# An antibody Fv against a Pacificispira spongiicola thioesterase

The surface that this antibody Fv covered on the thioesterase from Pacificispira spongiicola centered on a stretch near the N-terminus, running from a loop through a short strand into a helix. Around it lay another helical segment bearing an arginine, and a patch of glutamates. The site thus offered exposed backbone, hydrophobic side chains and charges of both signs. All structures and changes in binding described here were computed, not measured.

Target sequence: MLPNDGDLSLPLSLACPIEWTDYNGHMNVAYYARAFDIASAAFLSSTESPAAPLTLLRSRIDYRREVLEGAELRFDIRILPSAPDSGPHLAIFMMARPENGAESYLAAVEQREFRRP

Starting Fv: VH: EVQLVQSGAEVKKPGESLKISCKGSGYTITDAYVGWVRQMPGKGLEWMGIIDLYDSDTRYSPSFQGQVTISADKSISTAYLQWSSLKASDTAMYYCARRDVFVPPNDFHIWGQGTMVTVSS VL: DIQMTQSPSTLSASVGDRVTITCRASQSISNYLAWYQQRPGKAPKLLIYKASRLQSGVPSRFSGSGSGTEFTLTISSLQPDDFATYYCQHYGSFNLVRTFGQGTKVEIK

Co-folded model of the target and the binder:
């Protein structure tokens, strides 16, 4: 699954801190999941009511490329088709830009499914 | 603007327990690291440890391991530093500092005002 | 453990002087080094991170350089507000352990 021009770009920008990296300087897989949690929460806070919080039902992450310390992480969101009485189904695209200013790349993609209360 | 507000000065006796706090105020996000720093009177800065507010993962400097407890309550954006039994050598200024994960990348750029702890018999 | 050694321990200078403070690590820390300023009675303030990156709001007279084991903080033209104690700190350890140097006090001559 690849991002496209119809995806929603979040205003959120993260910087990969050294605490998120392993001894090779690569972002640990657990922090990919955490970065997706941050992006998901930011998107849902702008589109969903806090009075009826959603439950994360399912998540799948496709890891594509390493992320180095200091890389800027941006997120594009695609709302996928879902059942009328279910929560949203999202594709979240993690776009990384190296600290040296090299071109941004797709680091990982997460699909999330939620249940409404 | 994010600010860190620490609990007030403490005067204690050896053997007493103490828990001091460091609360984020203003617009804050819970995805941050909080570090604790000791400064004994007239001395330099000593890193004590760091806590990840997201999952409470905590790392201590070796010289502070087992001497203090660092904890957090992310629901109120607050980190804590705690002693079970104070010693006179714990007399110091204690600072908290915060590092977030947002652009631009940085290190500890937000500091509390400090909490003076005096331990004397 | 990584030990951080600053030199000099104390430095006397006049307004307008170029000031250089050195920090040495006991083993390589790449460029994961920060510089902090502490004025008397105040909390520390971040000046430089990643050896050479100026923190937002810090005057451009401050600069940092170095990598590996040798690092330098330079104040190109000392100002009255710059009389303070300066600390380096490494943060490039995988185990998240950080260590401050012992500090360099910059005093009025």
């Amino acid at each position: 699954m690849l991002p496209n021009d119809g995806d929603l770009s979040l205003p959120l920008s993260l910087a990969c801190p050294i605490e998120w990296t392993d001894y090779n300087g690569h972002m640990n897989v657990a922090y990919y999941a955490r970065a997706f949690d941050i992006a998901s929460a930011a998107f849902l806070s702008s589109t969903e009511s806090p009075a009826a919080p959603l439950t994360l039902l399912r998540s799948r992450i496709d890891y594509r490329r390493e992320v180095l310390e200091g890389a800027e992480l941006r997120f594009d969101i695609r709302i996928l088709p879902s059942a009328p009485d279910s929560g949203p189904h999202l594709a979240i695209f993690m776009m990384a830009r190296p600290e040296n200013g090299a071109e941004s790349y797709l680091a990982a993609v997460e699909q999330r499914e939620f249940r409404r209360p | 603007e994010v600010q860190l507000v620490q609990s007030g000065a403490e005067v204690k006796k050896p053997g007493e327990s103490l828990k001091i706090s460091c609360k984020g105020s203003g617009y804050t996000i819970t995805d941050a690291y909080v570090g604790w720093v000791r400064q004994m009177p007239g001395k330099g800065l000593e890193w004590m440890g760091i806590i990840d507010l997201y999952d409470s993962d905590t790392r201590y400097s070796p010289s502070f391991q087992g001497q203090v407890t660092i904890s957090a309550d992310k629901s109120i954006s607050t980190a804590y530093l705690q002693w079970s039994s104070l010693k006179a050598s714990d007399t110091a200024m204690y600072y908290c500092a915060r590092r977030d994960v947002f652009v631009p990348p940085n290190d500890f750029h937000i500091w509390g005002q400090g909490t003076m702890v005096t331990v004397s018999s | 453990d990584i030990q951080m050694t600053q030199s000099p321990s104390t430095l006397s200078a006049s307004v307008g002087d170029r000031v250089t403070i050195t920090c040495r690590a006991s083993q390589s820390i790449s460029n994961y080094l920060a510089w902090y300023q502490q004025r008397p009675g105040k909390a520390p303030k971040l000046l430089i991170y990643k050896a050479s990156r100026l923190q937002s709001g810090v005057p451009s007279r401050f600069s940092g350089s170095g990598s590996g084991t040798e690092f330098t903080l330079t104040i190109s033209s000392l100002q009255p507000d710059d009389f303070a104690t300066y600390y380096c700190q490494h943060y490039g350890s995988f185990n998240l352990v950080r260590t401050f140097g012992q500090g360099t006090k910059v005093e009025i001559k």

Residues are numbered sequentially along each chain rather than by an antibody scheme. Binder residues are marked VH or VL, and each mutant was compared with its parent, the best design up to that point.

In the starting model, CDR-H3 lay along the target strand, with main-chain hydrogen bonds to target Ser13 and Ala15. VH Arg99 and VL Arg98 paired with target Glu19, while VH Asp31 and VH Asp52 paired with target Arg34. CDR-L2 brought positive charge to target Glu69 and Glu99.

## 1. VH Asp31Asn

Relative to the parent, VH Asp31Asn did essentially nothing to predicted binding. This CDR-H1 aspartate had formed a salt bridge with target Arg34 and rested against target Ile38. Asparagine, similar in shape but uncharged, kept only the Ile38 contact. The salt bridge therefore seemed to be worth little, perhaps because VH Asp52 also engaged that arginine. The parent was kept.

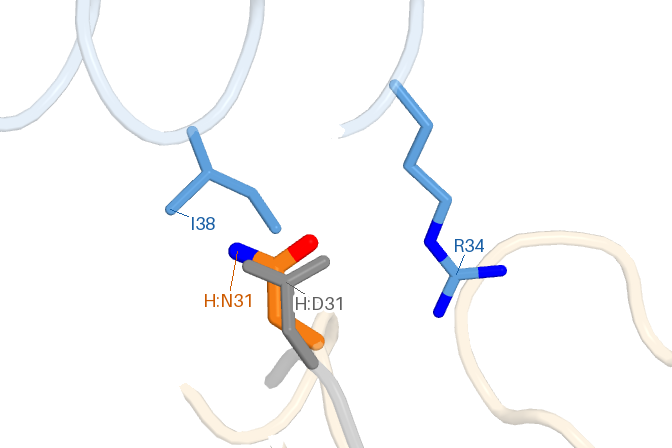
VH Asp31Asn beside target Arg34 and Ile38, with the old side chain in gray, the new one in orange and target residues in blue. In every panel, a dashed line is a polar contact in that particular model; only those that persist from model to model count as bonds in the text.

## 2. VH Val101Glu

Adding VH Val101Glu was predicted to make binding weaker. The CDR-H3 valine had nestled against target Pro17 and Trp20 while its backbone hydrogen-bonded to that of target Ala15. Glutamate still touched Trp20 and reached target Arg34 for a salt bridge, but gave up Pro17 and the backbone bond. Charged groups are costly to take out of water, and the new ion pair apparently could not repay the loss of a snug nonpolar fit. Valine stayed.

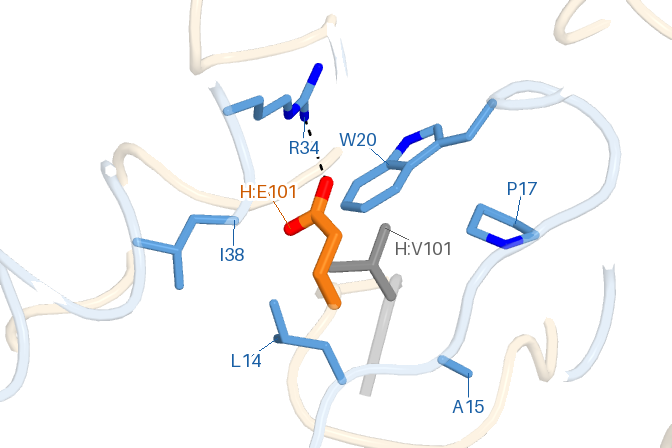
VH Val101Glu with target Ala15, Pro17, Trp20 and Arg34.

## 3. VH Val103Ala

VH Val103Ala was favorable for predicted binding. Valine at this CDR-H3 position had touched target Ser13, Leu14, Ala15 and Glu72. Alanine touched only Ser13, preserving the main-chain hydrogen bond to it. The shrinking contacts did not explain the gain, although they suggested that the backbone bond mattered more than side-chain packing here. This mutant became the parent.

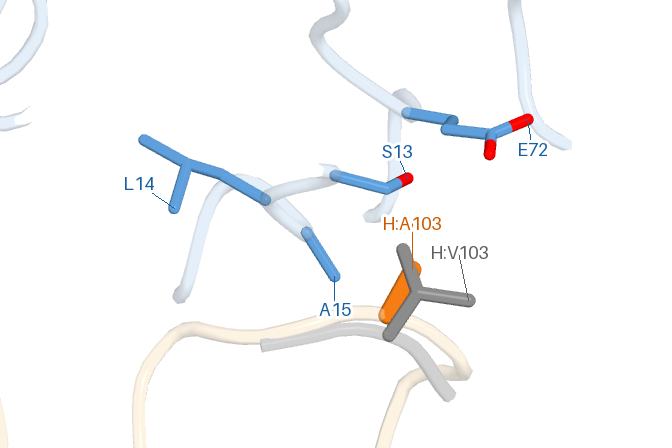
VH Val103Ala with target Ser13, Leu14, Ala15 and Glu72.

## 4. VH Arg99Asn/VL Tyr32Phe

For binding to the target, VH Arg99Asn/VL Tyr32Phe was predicted to be very harmful. In the parent, VH Arg99 in CDR-H3 lay against target Glu19 and formed a salt bridge with it, while VL Tyr32 in CDR-L1 leaned on target Ile18 and Glu69.

The mutant could not be placed reliably on the target, so its contacts were unknown. Short, neutral asparagine cannot replace an arginine's salt bridge, which made it a plausible cause. However, the tyrosine lost its hydroxyl at the same time, and neither mutation was tested alone. Both were discarded.

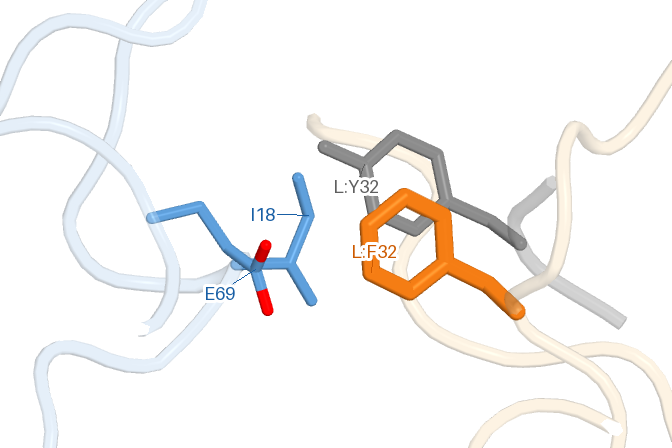
VL Tyr32Phe with target Ile18 and Glu69.

## 5. VL Tyr32Asn

Against this target, the prediction for VL Tyr32Asn was unfavorable. Tyrosine had spanned target Ile18 and Glu69, whereas asparagine reached only Ile18. An aromatic ring offers a broad face to both an isoleucine and the carbon stem of a glutamate, and the small amide probably covered too little of that surface. The parent kept its tyrosine.

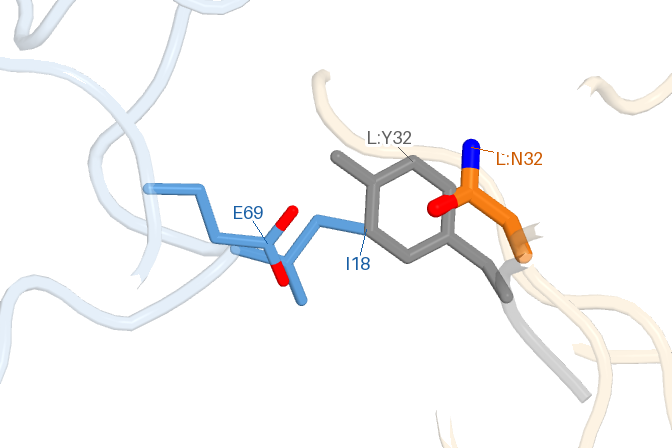
VL Tyr32Asn with target Ile18 and Glu69.

## 6. VH Ala103Asn

With VH Ala103Asn in place, the binder was predicted to underperform the parent. Asparagine only grazed target Ser13, and alanine's backbone hydrogen bond was gone. The disturbance spread: VH Val101 lost its backbone bond to target Ala15, VH Tyr54 lost its hydrogen bond to target Asp37, and VH Asp31 came off target Ile38.

New contacts, from VH Val101 to target Leu14 and from VH Phe102 to target Ile38, did not compensate. Asparagine seemed to have pulled CDR-H3 out of alignment with the strand, and it was dropped.

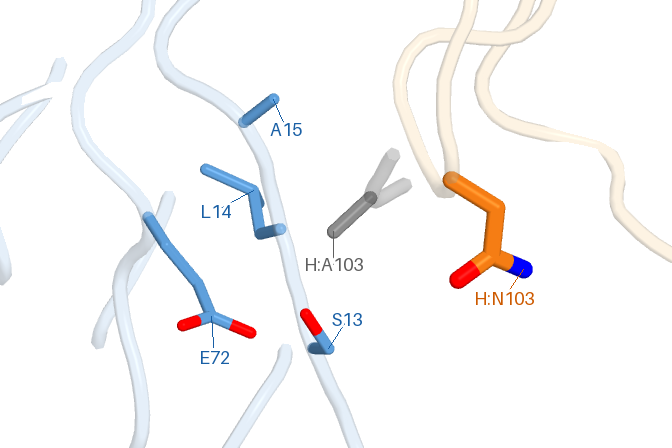
VH Ala103Asn with target Ser13, Leu14, Ala15 and Glu72.

## 7. VH Asp52Glu/VH Val101Leu

The VH Asp52Glu/VH Val101Leu mutant left predicted binding essentially where it was. Glutamate in CDR-H2 maintained the salt bridge to target Arg34. Leucine, like valine, sat against target Pro17 and Trp20 and held the backbone bond to target Ala15. Elsewhere, VH Asp55 paired with target Arg34 and VH Pro105 met target Gly70, while VH Phe102 left target Leu14. The longer side chains appeared to do the same jobs, though opposing effects could have canceled. Neither was carried forward.

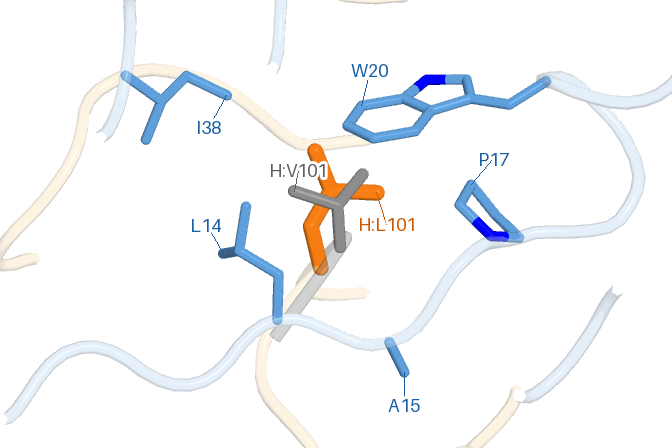
VH Val101Leu with target Leu14, Ala15, Pro17 and Trp20.

## 8. VH Pro104Tyr

Adding VH Pro104Tyr made no appreciable difference to computed binding. The CDR-H3 proline had merely brushed target Ala15. Tyrosine lay across target Ala15, Cys16, Pro17 and Glu69, and hydrogen-bonded to Glu69 and the backbone of target Ile18. VH Phe102 also reached target Ile38.

In exchange, VH Val101 and VH Ala103 lost their backbone bonds to the target, and VH Val101 left target Pro17. The large side chain apparently gained about as much as it disrupted, and proline remained.

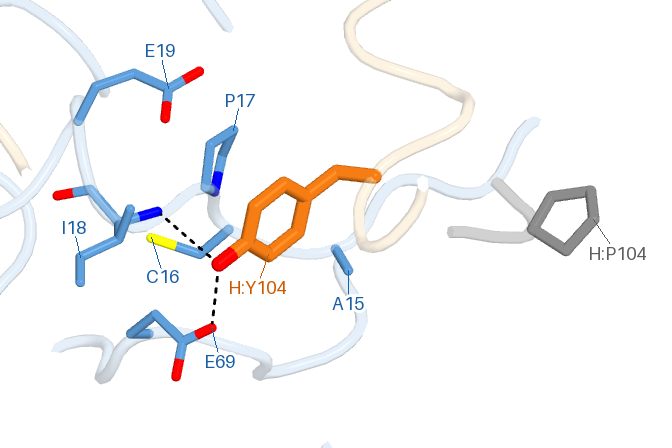
VH Pro104Tyr, with the old binder laid onto the new pose, near target Ala15, Cys16, Pro17, Ile18 and Glu69.

## 9. VH Asp31Ile

VH Asp31Ile was predicted to favor binding. In this parent's model, the aspartate touched only target Ile38, and isoleucine did likewise. A hydrophobic side chain probably suited that neighbor better than either aspartate or the asparagine tried earlier. VH Asp55 also gained a salt bridge to target Arg34, although the same bridge had appeared in mutant 7 without a net benefit. The mutation joined VH Val103Ala in the parent.

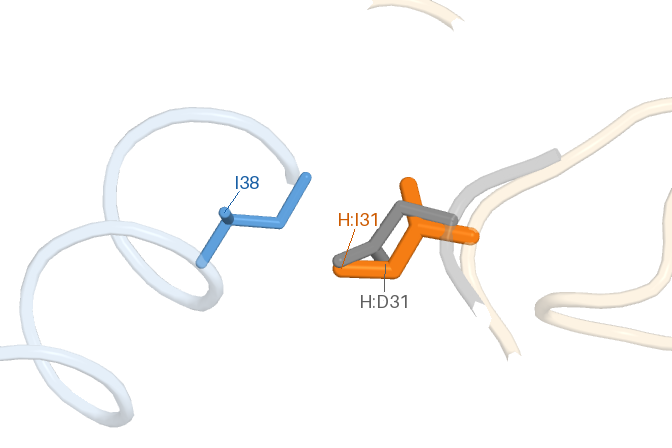
VH Asp31Ile with target Ile38.

## 10. VL Gly92Met

For modeled binding to the target, VL Gly92Met was inconsequential. The CDR-L3 glycine had made only glancing contact with target Ile18, and methionine found no lasting partner. The added hydrophobic bulk presumably went unused, and glycine was retained.

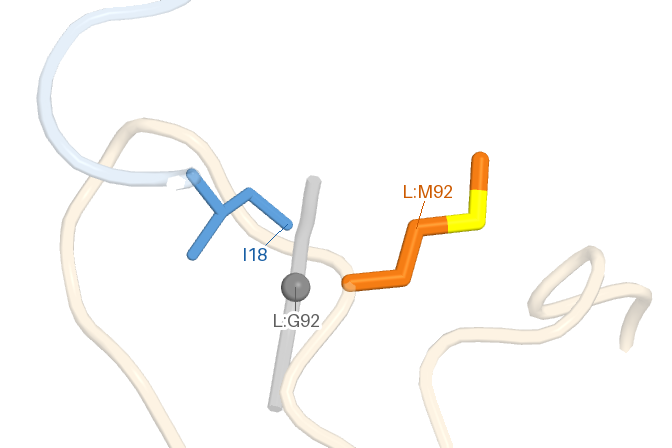
VL Gly92Met with target Ile18.

## 11. VH Tyr33Phe/VH Arg99Lys

Against this target, the prediction for VH Tyr33Phe/VH Arg99Lys was favorable. Both positions faced target Glu19. Phenylalanine in CDR-H1 rested against it as tyrosine had, while lysine kept the salt bridge and added a close contact that arginine lacked in this parent's model. Lysine may have fitted the glutamate better, or the ring may have sat more comfortably without its hydroxyl, but the contributions could not be separated. Both mutations entered the parent.

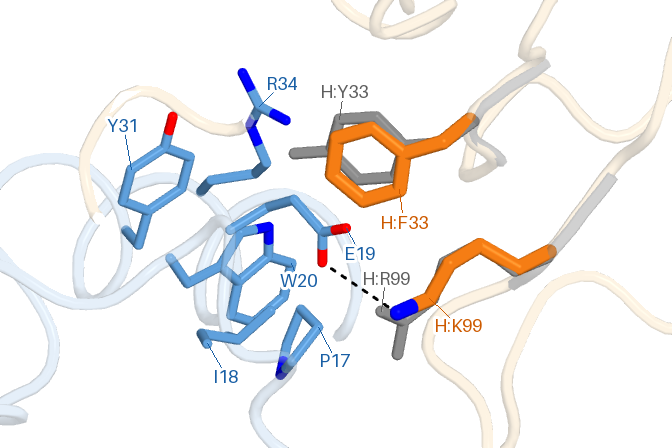
VH Tyr33Phe/VH Arg99Lys with target Glu19, Trp20, Tyr31 and Arg34.

## 12. VH Ala103Thr

With VH Ala103Thr in place, the binder was predicted to match the parent. Threonine preserved the main-chain bond to target Ser13, added hydrogen bonding to that serine's backbone and side chain, and touched target Leu14 and Ala15. Because threonine is about as large as valine, size alone could not explain alanine's earlier advantage. The hydroxyl's bonds may have offset a cost of accommodating a branched side chain. Alanine stayed.

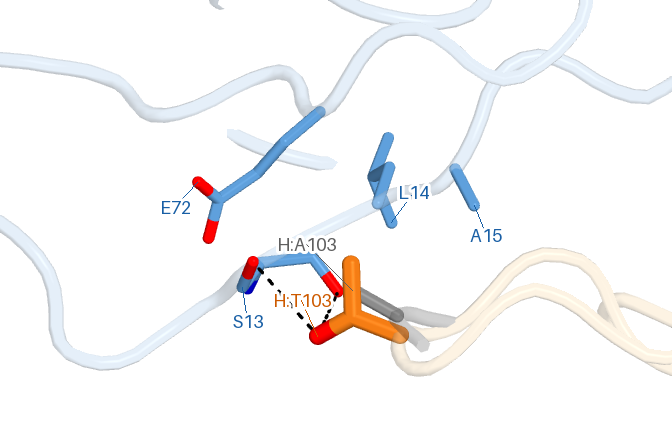
VH Ala103Thr with target Ser13, Leu14, Ala15 and Glu72.

## 13. VL Tyr91Val

Relative to the parent, VL Tyr91Val had essentially no effect on predicted binding. Valine at this CDR-L3 position still met target Ile18. Nearby, VL Leu96 gained contact with Ile18 and VH Ile50 with target Glu19, while VL Phe94 lost target Asp22. A smaller hydrophobic residue seemed sufficient once its neighbors adjusted. The parent was unchanged.

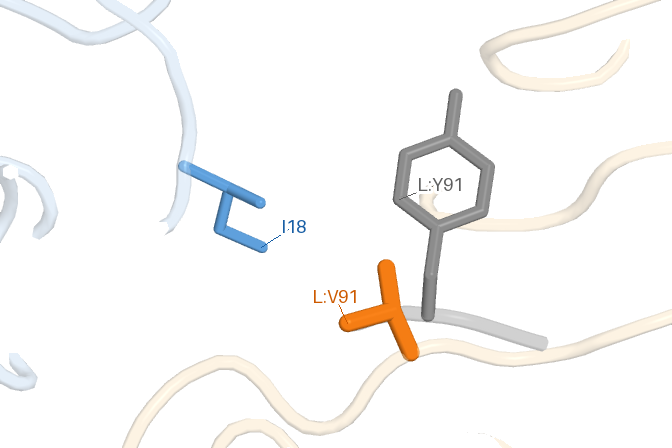
VL Tyr91Val with target Ile18.

## 14. VH Phe33Leu/VH Phe102Met

Adding VH Phe33Leu/VH Phe102Met was predicted to weaken binding. Leucine kept the contact with target Glu19. In CDR-H3, phenylalanine had covered target Leu12 and Leu14, but methionine reached only Leu12. VL Phe94 also lost target Tyr23, while VL Ser93 picked up target Ile18. Poorer coverage of the target leucines was a plausible cause, but losing either ring could have been responsible. Neither mutation was kept.

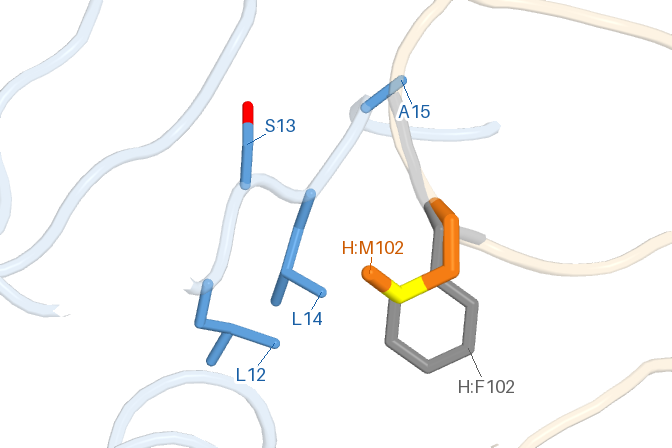
VH Phe102Met with target Leu12, Ser13, Leu14 and Ala15.

## The final design and what the target favored

The best design carried VH Asp31Ile/Tyr33Phe/Arg99Lys/Val103Ala with VL unchanged, and was predicted to bind far better than the starting Fv.

Final Fv: VH: EVQLVQSGAEVKKPGESLKISCKGSGYTITIAFVGWVRQMPGKGLEWMGIIDLYDSDTRYSPSFQGQVTISADKSISTAYLQWSSLKASDTAMYYCARKDVFAPPNDFHIWGQGTMVTVSS VL: DIQMTQSPSTLSASVGDRVTITCRASQSISNYLAWYQQRPGKAPKLLIYKASRLQSGVPSRFSGSGSGTEFTLTISSLQPDDFATYYCQHYGSFNLVRTFGQGTKVEIK

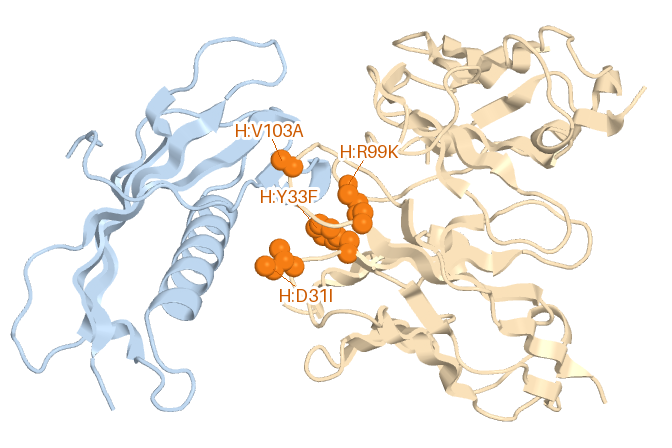
The whole final complex, with the target in pale blue, the binder in pale orange and side chains that differ from the start as orange spheres.

The predictions favored a CDR-H3 whose backbone bonded to target Ser13 and Ala15. That arrangement went with an aliphatic residue at VH 101 against target Pro17 and Trp20, phenylalanine at VH 102 over target Leu12 and Leu14, and alanine or threonine at VH 103.

Around that loop, they favored hydrophobic isoleucine at VH 31 against target Ile38, the combination of VH Phe33 and VH Lys99 at target Glu19, and tyrosine at VL 32 across target Ile18 and Glu69. Complementary charges completed the modeled interface, though their individual worth was untested: VH Asp52 and VH Asp55 at target Arg34, VL Arg98 at target Glu19, and VL Lys50 and VL Arg53 at the patch formed by target Glu69 and Glu99.

The predictions argued against glutamate at VH 101 and asparagine at VH 103 or VL 32. They also disfavored replacing the rings at VH 33 and VH 102 together and, most strongly, removing the VH 99 charge along with the VL 32 hydroxyl. Extra contacts alone did not reliably help. The favored designs matched side-chain chemistry to each patch while keeping CDR-H3 paired with the target's backbone.